# Maturing a Nanobody Against a DUF5615 Domain-Containing Protein

The target is a bacterial DUF5615 domain-containing protein.

Target sequence: MKLLFDENLSPKLPSRLADIFPNSLHVRDVDMKSTVDPIVWDYAKSNDLIIVSKDSDMHDLSLVFGNPPKVIWIRLGNCSTSQVERLLRRDFEAIDLFYQDKYLSLLALA

Starting nanobody, numbered sequentially along its chain: QVQLVETGGGLVQPGGSLRLSCTASGFTSDDDVLTWYRQAPGKQRELVAVILVGSGKTNYTDSVRGRFTISRDNTKNMVYLQMNSLKPEDTAVYYCNVDFHGSWGQGTQVTVSS

This is the structural model for those sequences.
């Protein structure tokens, strides 16, 4: 499973999570600015990436853009990079089940 | 608004069994991801089991795989955790959760001791 982190998440998350999410990317790694951009969603779809964002619009954007790509919505509010990393590690088995499912477009984590 | 109530915890000997229940007022059949977590004293809350409502597919953390079974009764909006072959390291407060709801219930205490 490969993740694509939104601009408001640390660009260090791909390397910090490389043991369980190898080949993950940040939007800056692909010269993109934000996951609100349809071009970013097409890139994620074409490259089998799961979009990860804290943006409160993720639910509406997922309904508009569809699945694929799948979306992980981080609902922590103000949070550190370590809290985001810990959450993604904590819920790995739920993320894995979500990734394999054909129906689910969005997983909310808190 | 969803309200979660965990029940079925207790004191049990090693090798014993318990069945935890999560009742949810305000759930709809539209809730997509149902989970059990646990938290031992001085530790962070950890995922135990997950079920997807639509497919009925499940996953588990490695330490409970083959011993615990998560299930759902859609007609009663109930989530269960059947815990078999209990070990002292399973001692924790157990919580259920539903996707899109950030609130935690009080949990139910499970104590495995000889």

Every structure and every verdict below is a model's computed opinion of how the two proteins meet, not something measured at the bench.

## V50→I + L52→I

Looking at V50→I + L52→I, the predicted binding verdict is strongly unfavorable compared with the parent sequence, here the starting nanobody. Both positions sit in CDR2. In the parent sequence, the binder's V50 rests against the target's A94 and L97, while L52 nestles among L97, D101 and L104. With both isoleucines in place, the model cannot settle on a placement for either residue. Isoleucine is as greasy as what it replaces, so a likely culprit is its branched, differently shaped side chain. The mutations came together, so neither can be blamed alone. The parent sequence is unchanged.

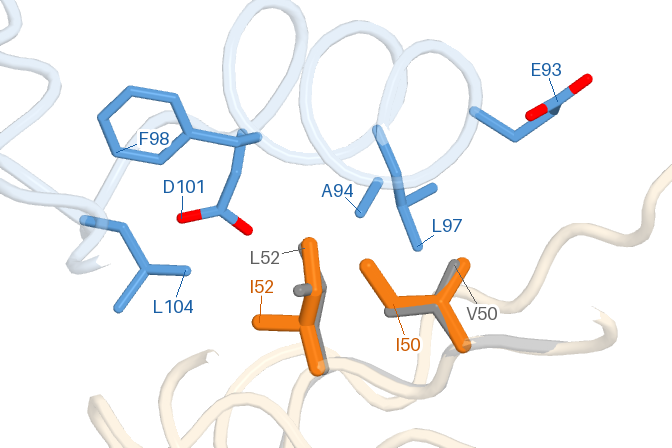
V50→I and L52→I superimposed on the parent's pose, old side chains gray, new ones orange, and target residues including A94, L97, D101 and L104 blue. Only one of the repeated predictions is pictured each time, with dashes for its possible hydrogen bonds; some don't hold up in repeat predictions, and the text doesn't count them.

## S55→H + N59→I

With S55→H + N59→I, the binder is predicted to hold the target much less firmly. These are CDR2 positions again. The parent's S55 hydrogen-bonds to the target's D101, and the side chain of N59 hydrogen-bonds to the backbone of E93 while lying against E93 and L97. The candidate yields no trustworthy position for H55 or I59. One plausible reason is that isoleucine has no polar group with which to replace asparagine's hydrogen bond, though the pairing leaves the histidine's share unknown. The parent sequence stays in use.

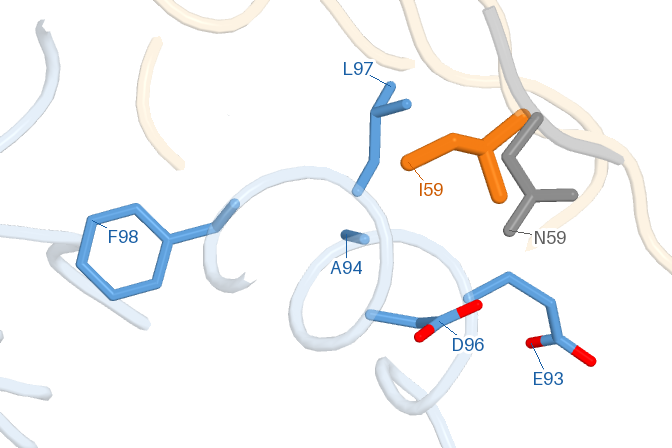
N59→I superimposed on the parent's pose, with the target's E93, A94, D96 and L97 among the residues drawn.

## K57→E + D99→L

With K57→E + D99→L, predicted binding weakens greatly. K57, in CDR2, only grazes the target's L97, and D99, in CDR3, only grazes A108. Neither replacement receives a dependable position in the model. The glutamate swaps a positive charge for a negative one close to a target surface that carries E93, D96 and D101, so repulsion may contribute. This candidate cannot separate that effect from the leucine's. It is set aside, and the parent sequence remains the starting nanobody.

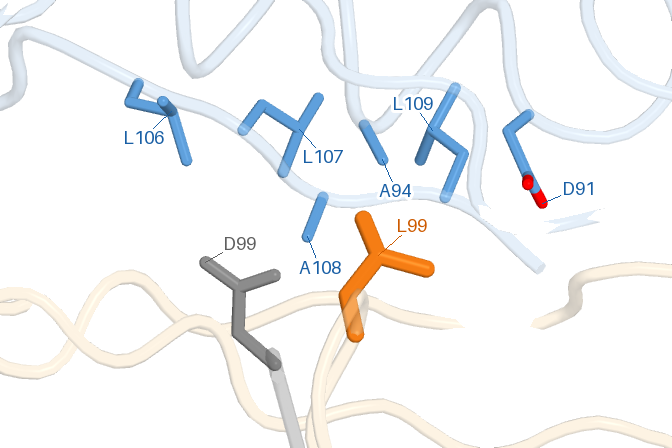
D99→L superimposed on the parent's pose, with the target's D91, L106, L107 and A108 among the residues drawn.

## K57→A + F100→H

Looking at K57→A + F100→H, the predicted binding verdict is favorable. In CDR2, K57 merely brushed the target's L97; A57 now sits snugly against it. In CDR3, F100 had only loose contact with R75 and A108, whereas H100 lies against A108 and its backbone hydrogen-bonds to R75. There are losses too: the framework residues Q44 and L47 give up their contacts with R86 and D91, respectively. A small, nonpolar alanine plausibly suits the greasy L97 better than a charged lysine does. Still, the mutations were made together, so the gain belongs to the pair. Both are carried forward in the new parent sequence.

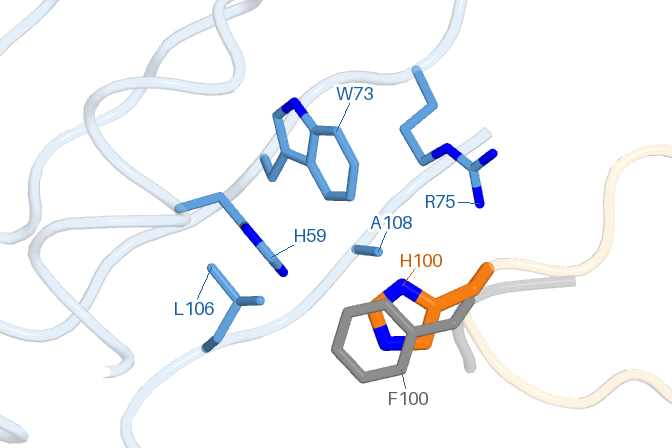
F100→H, with the target's H59, W73, R75, L106 and A108 drawn.

## L52→W + H100→W

With L52→W + H100→W, the binder is predicted to hold the target much less firmly than the new parent sequence does. L52 still sits among the target's L97, D101 and L104, and H100 contributes its backbone hydrogen bond to R75 and its contact with A108. Once both are tryptophan, the model offers no reliable placement for either. Tryptophan is far bulkier than leucine or histidine, so crowding is a reasonable inference, but at which position is left open. The parent sequence keeps L52 and H100.

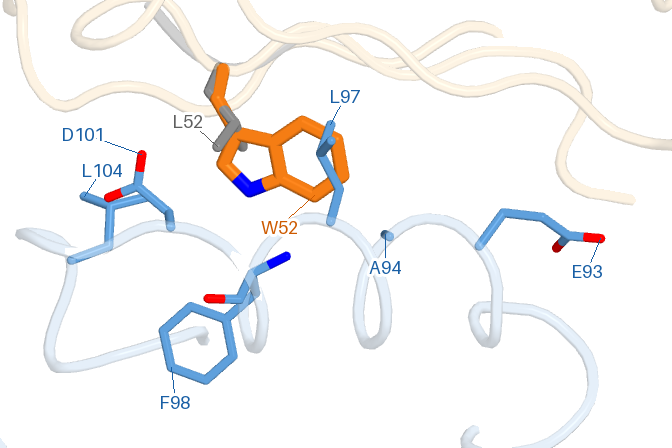
L52→W superimposed on the parent's pose, with the target's E93, L97, D101 and L104 among the residues drawn.

## N59→R + H100→L

With N59→R + H100→L, predicted binding weakens greatly, even though the model places both new residues. R59 keeps its contact with the target's E93 and L97 and adds salt bridges to E93 and D96, but the hydrogen bond to the backbone of E93 is gone. L100 keeps the backbone hydrogen bond to R75 but loses contact with A108, and the framework residue L47 comes away from E93. Arginine's positive charge suits these acids, yet the new attraction apparently does not make up for what is lost. The contacts alone do not show which mutation costs more. The parent sequence stands.

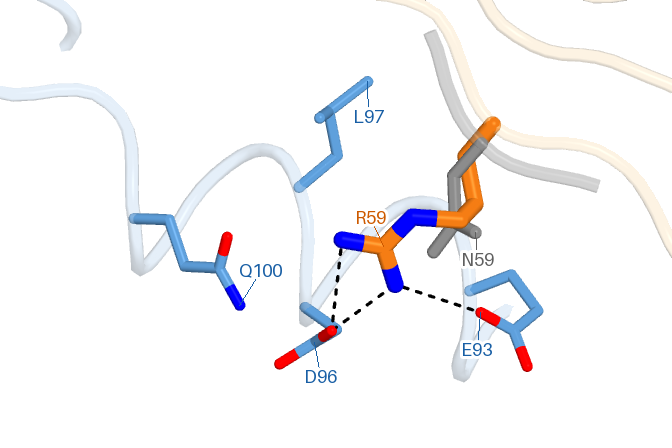
N59→R, with the target's E93, D96, L97 and Q100 drawn.

## D99→L

Looking at D99→L, the predicted binding verdict is strongly unfavorable. This time the mutation is tested alone, in the parent sequence that carries A57 and H100. There, D99 lightly touches the target's L106, L107 and A108. Leucine might look like a natural partner for such greasy neighbors, but the model finds no convincing position for it. The position may need a polar side chain, although such light contacts do not explain so large a drop. D99 stays in the parent sequence.

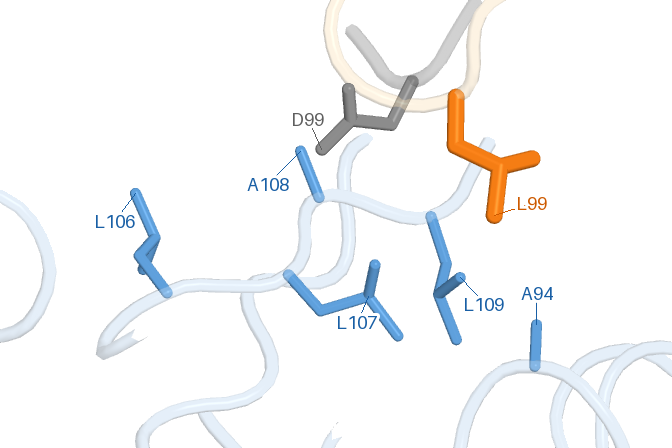
D99→L, with the target's A94, L106, L107, A108 and L109 drawn.

## S55→L

With S55→L, the binder is predicted to hold the target much less firmly. S55 is the CDR2 residue that hydrogen-bonds to the target's D101. Leucine's side chain is nonpolar and cannot form such a bond, which offers a simple likely reason for the drop. The model gives no clear position for L55, so whatever contacts it might make instead cannot be read. Because this is a single mutation, the loss can be assigned to position 55. The parent sequence retains its serine.

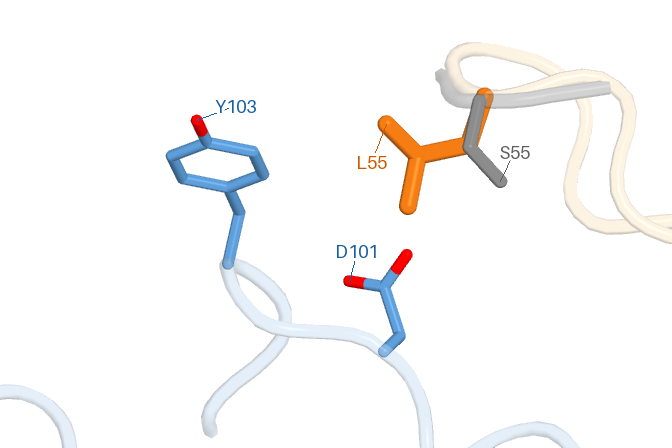
S55→L superimposed on the parent's pose, with the target's D101 and Y103 drawn.

## L52→Y + D99→L

With L52→Y + D99→L, predicted binding weakens greatly. L52 fills its place beside the target's L97, D101 and L104, while D99 makes only light contact with L106, L107 and A108. Neither Y52 nor L99 is positioned with any certainty. D99→L is already strongly unfavorable by itself in this same parent sequence, so it may be enough to account for the result. Whether tyrosine, larger and more polar than leucine, adds harm of its own cannot be told here. The parent sequence does not change.

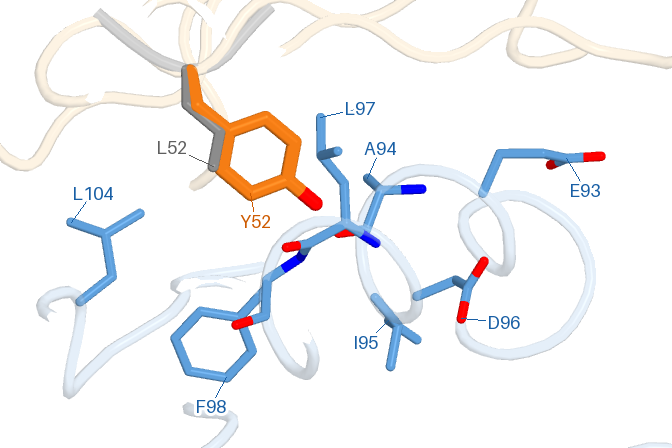
L52→Y superimposed on the parent's pose, with the target's E93, A94, L97 and L104 among the residues drawn.

## V33→F

Looking at V33→F, the predicted binding verdict is strongly unfavorable. V33 lies in CDR1 and rests against the target's L107, one greasy side chain against another. Phenylalanine is also nonpolar, so the change is mainly one of size and shape, and the likeliest inference is that its ring is too large for the space. The model cannot place F33 securely, which means no replacement contact can be described. The parent sequence keeps valine.

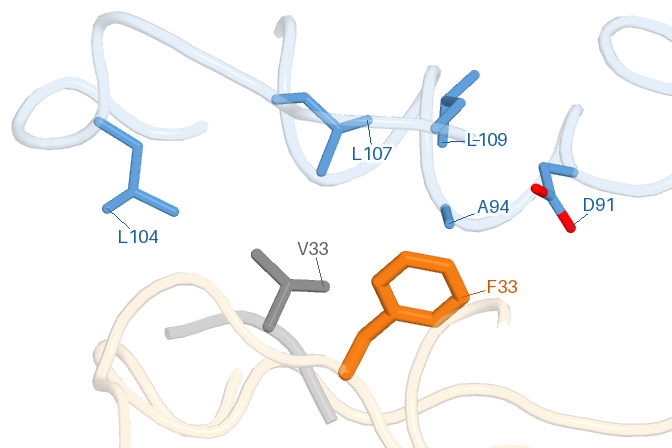
V33→F, with the target's D91, A94, L104, L107 and L109 drawn.

## D31→V

With D31→V, the binder is predicted to hold the target much less firmly. D31, another CDR1 residue, lies against the target's L104. On greasiness alone, valine should be the better neighbor for a leucine, yet the model reaches no firm position for V31. The mutation removes a negative charge and shortens the side chain's reach, but the known contacts do not reveal why that matters so much. The parent sequence keeps D31.

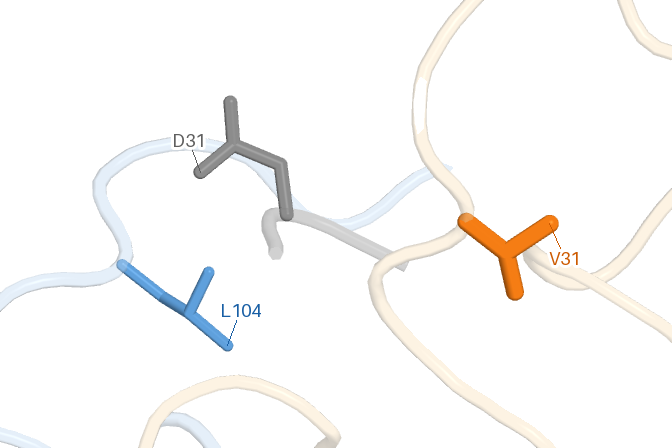
D31→V superimposed on the parent's pose, with the target's L104 drawn.

## S55→T + T58→P

With S55→T + T58→P, predicted binding weakens greatly. S55 supplies the hydrogen bond to the target's D101, and T58, nearby in CDR2, only skims L97. Threonine retains the hydroxyl group that serine has, so lost polarity is not the obvious explanation. Proline stiffens the backbone, which may disturb the loop. Neither new residue has a well-defined position, however, and the pair cannot be untangled. The parent sequence keeps S55 and T58.

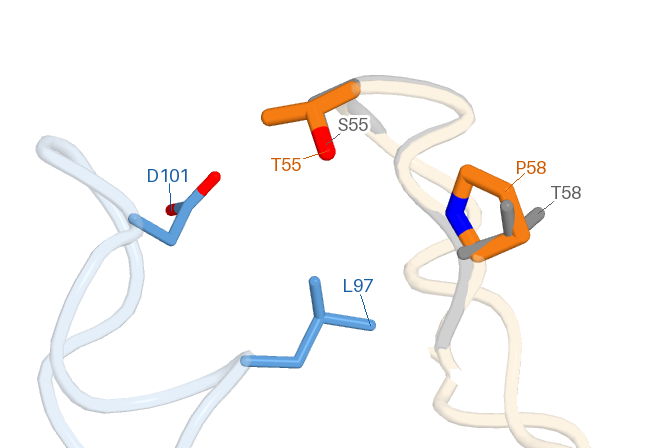
S55→T and T58→P superimposed on the parent's pose, with the target's L97 and D101 drawn.

## D99→N

Looking at D99→N, the predicted binding verdict is favorable. The visible contacts do not grow: N99 touches only the target's A108, and lightly, where D99 also reached L106 and L107. The framework residue Y37 loses its packing against D91 as well. Asparagine stays close to aspartate in size and polarity but drops the negative charge, which may be welcome beside a target surface with several acids. That is an inference, since the contacts themselves do not explain the gain. N99 joins A57 and H100 in the new parent sequence.

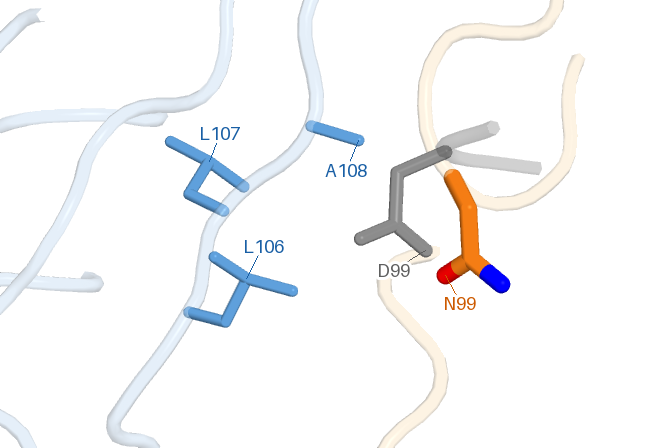
D99→N, with the target's L106, L107 and A108 drawn.

## V33→I

With V33→I, the binder is predicted to hold the target less firmly, a clear loss but not among the largest. In the parent sequence V33 rests on the target's L107; I33 leans on L104 instead. Over in CDR2, S55 loses its hydrogen bond to D101. Isoleucine is only slightly larger than valine and just as nonpolar, so the extra bulk probably shifts the fit. The parent sequence keeps V33.

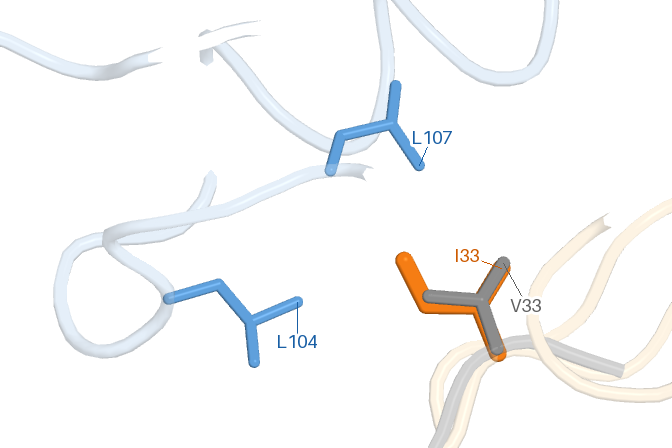
V33→I, with the target's L104 and L107 drawn.

## T58→S

With T58→S, predicted binding weakens greatly. S58 grazes the target's L97 just as T58 did, but its neighbor A57 no longer packs against that leucine. Serine keeps the hydroxyl and lacks threonine's methyl group, so this small loss of nonpolar bulk may loosen the area around L97. The size of the drop still exceeds what these contacts readily explain. The parent sequence keeps T58.

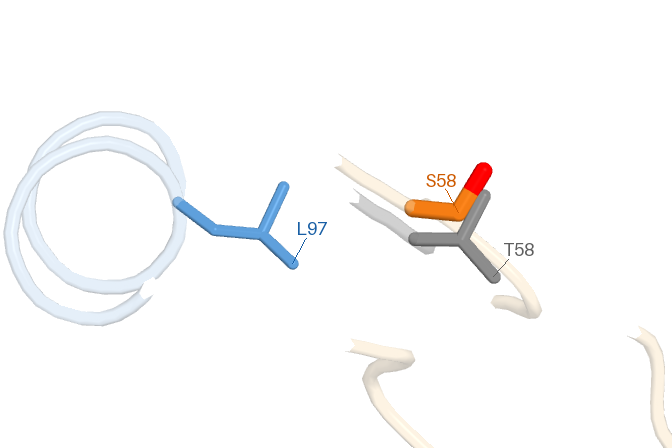
T58→S, with the target's L97 drawn.

## T58→S + G102→S

Looking at T58→S + G102→S, the predicted binding verdict is unfavorable, though less severely than for T58→S alone. A57 again loses its contact with the target's L97. In CDR3, G102 lightly touched A110, while S102 has no lasting contact with the target. Y37, meanwhile, packs against D91 once more. The serine at 102 may soften the cost of the one at 58, but without G102→S tested alone this remains tentative. Neither mutation enters the parent sequence.

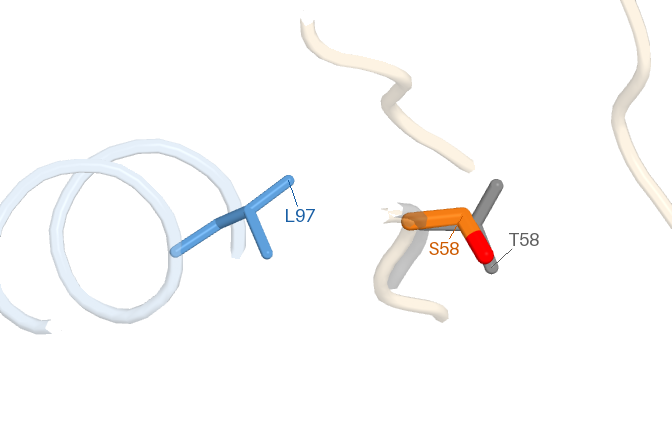
T58→S, with the target's L97 drawn.

## L52→R

With L52→R, the binder is predicted to hold the target much less firmly. L52 occupies a largely greasy spot between the target's L97 and L104, with D101 alongside. Arginine could in principle attract D101, but it also brings a long, charged side chain to a place that leucine fills without any charge. That mismatch is the likely reason, and the model finds no stable position for R52. As a single mutation, it ties the loss to position 52. The parent sequence keeps leucine.

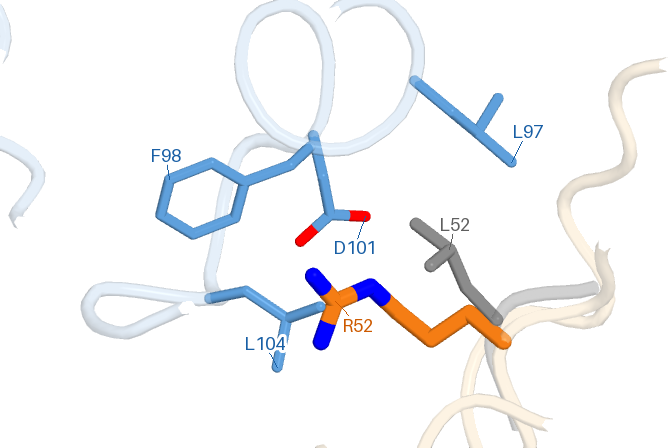
L52→R superimposed on the parent's pose, with the target's L97, F98, D101 and L104 drawn.

## D30→E

With D30→E, predicted binding holds steady. D30, in CDR1, barely reaches the target's L104, and E30 makes no lasting contact at all. Both side chains are acidic and differ only in length, so little change is unsurprising at the edge of the interface. With no gain to carry forward, the parent sequence keeps D30.

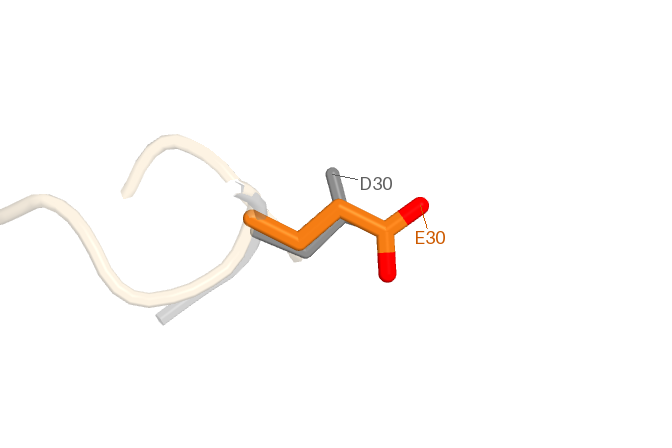
D30→E, with no target residue close enough to be drawn.

## The Final Sequence

The best design is the parent sequence carrying K57→A, D99→N and F100→H, and it is predicted to bind far better than the starting nanobody.

Final nanobody: QVQLVETGGGLVQPGGSLRLSCTASGFTSDDDVLTWYRQAPGKQRELVAVILVGSGATNYTDSVRGRFTISRDNTKNMVYLQMNSLKPEDTAVYYCNVNHHGSWGQGTQVTVSS

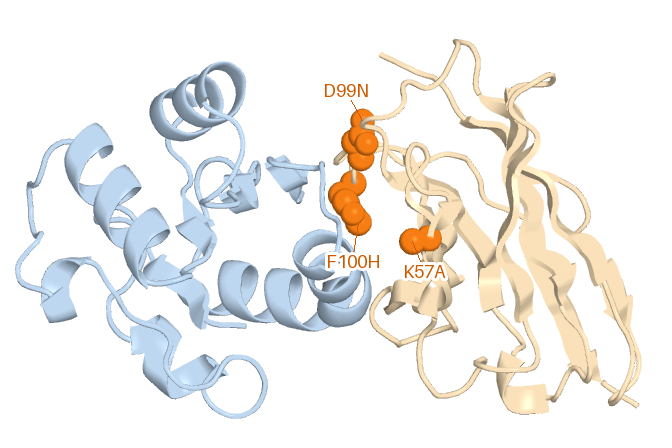
The whole final complex, target pale blue and nanobody pale orange, with the side chains that differ from the start shown as orange spheres.

## What This Target Wants From a Binder

The predictions favor a compact, nonpolar center in CDR2. There, V50 and L52 meet the target's A94, L97 and L104, and A57 also covers L97. Position 52 tolerates no replacement tried, though only arginine was tested there alone. Alanine at 57 arrived together with H100, so its own value is likely but unproven. T58 is worth keeping, since even serine costs a great deal.

Around that center, the predictions favor polar side chains that can hydrogen-bond: S55 to D101, and N59 to the backbone of E93. Leucine at 55 is clearly disfavored. The alternatives at 59 failed only in pairs, and a salt bridge there did not rescue the design.

In CDR1, V33 should stay small, because isoleucine costs something and phenylalanine costs much more. D31 is best left alone, while D30 is free to become glutamate. In CDR3, position 99 favors uncharged, polar asparagine over aspartate, and either over leucine. H100 lies against L109 in the final model, with its backbone bonded to that of A110; tryptophan and leucine there appeared only in failed pairs. The framework residues Y37 and L47 touch R90, D91 and E93, but were never varied.

Above all, the predictions advise against adding bulk or charge to the snug center, and against judging a mutation by its contacts alone.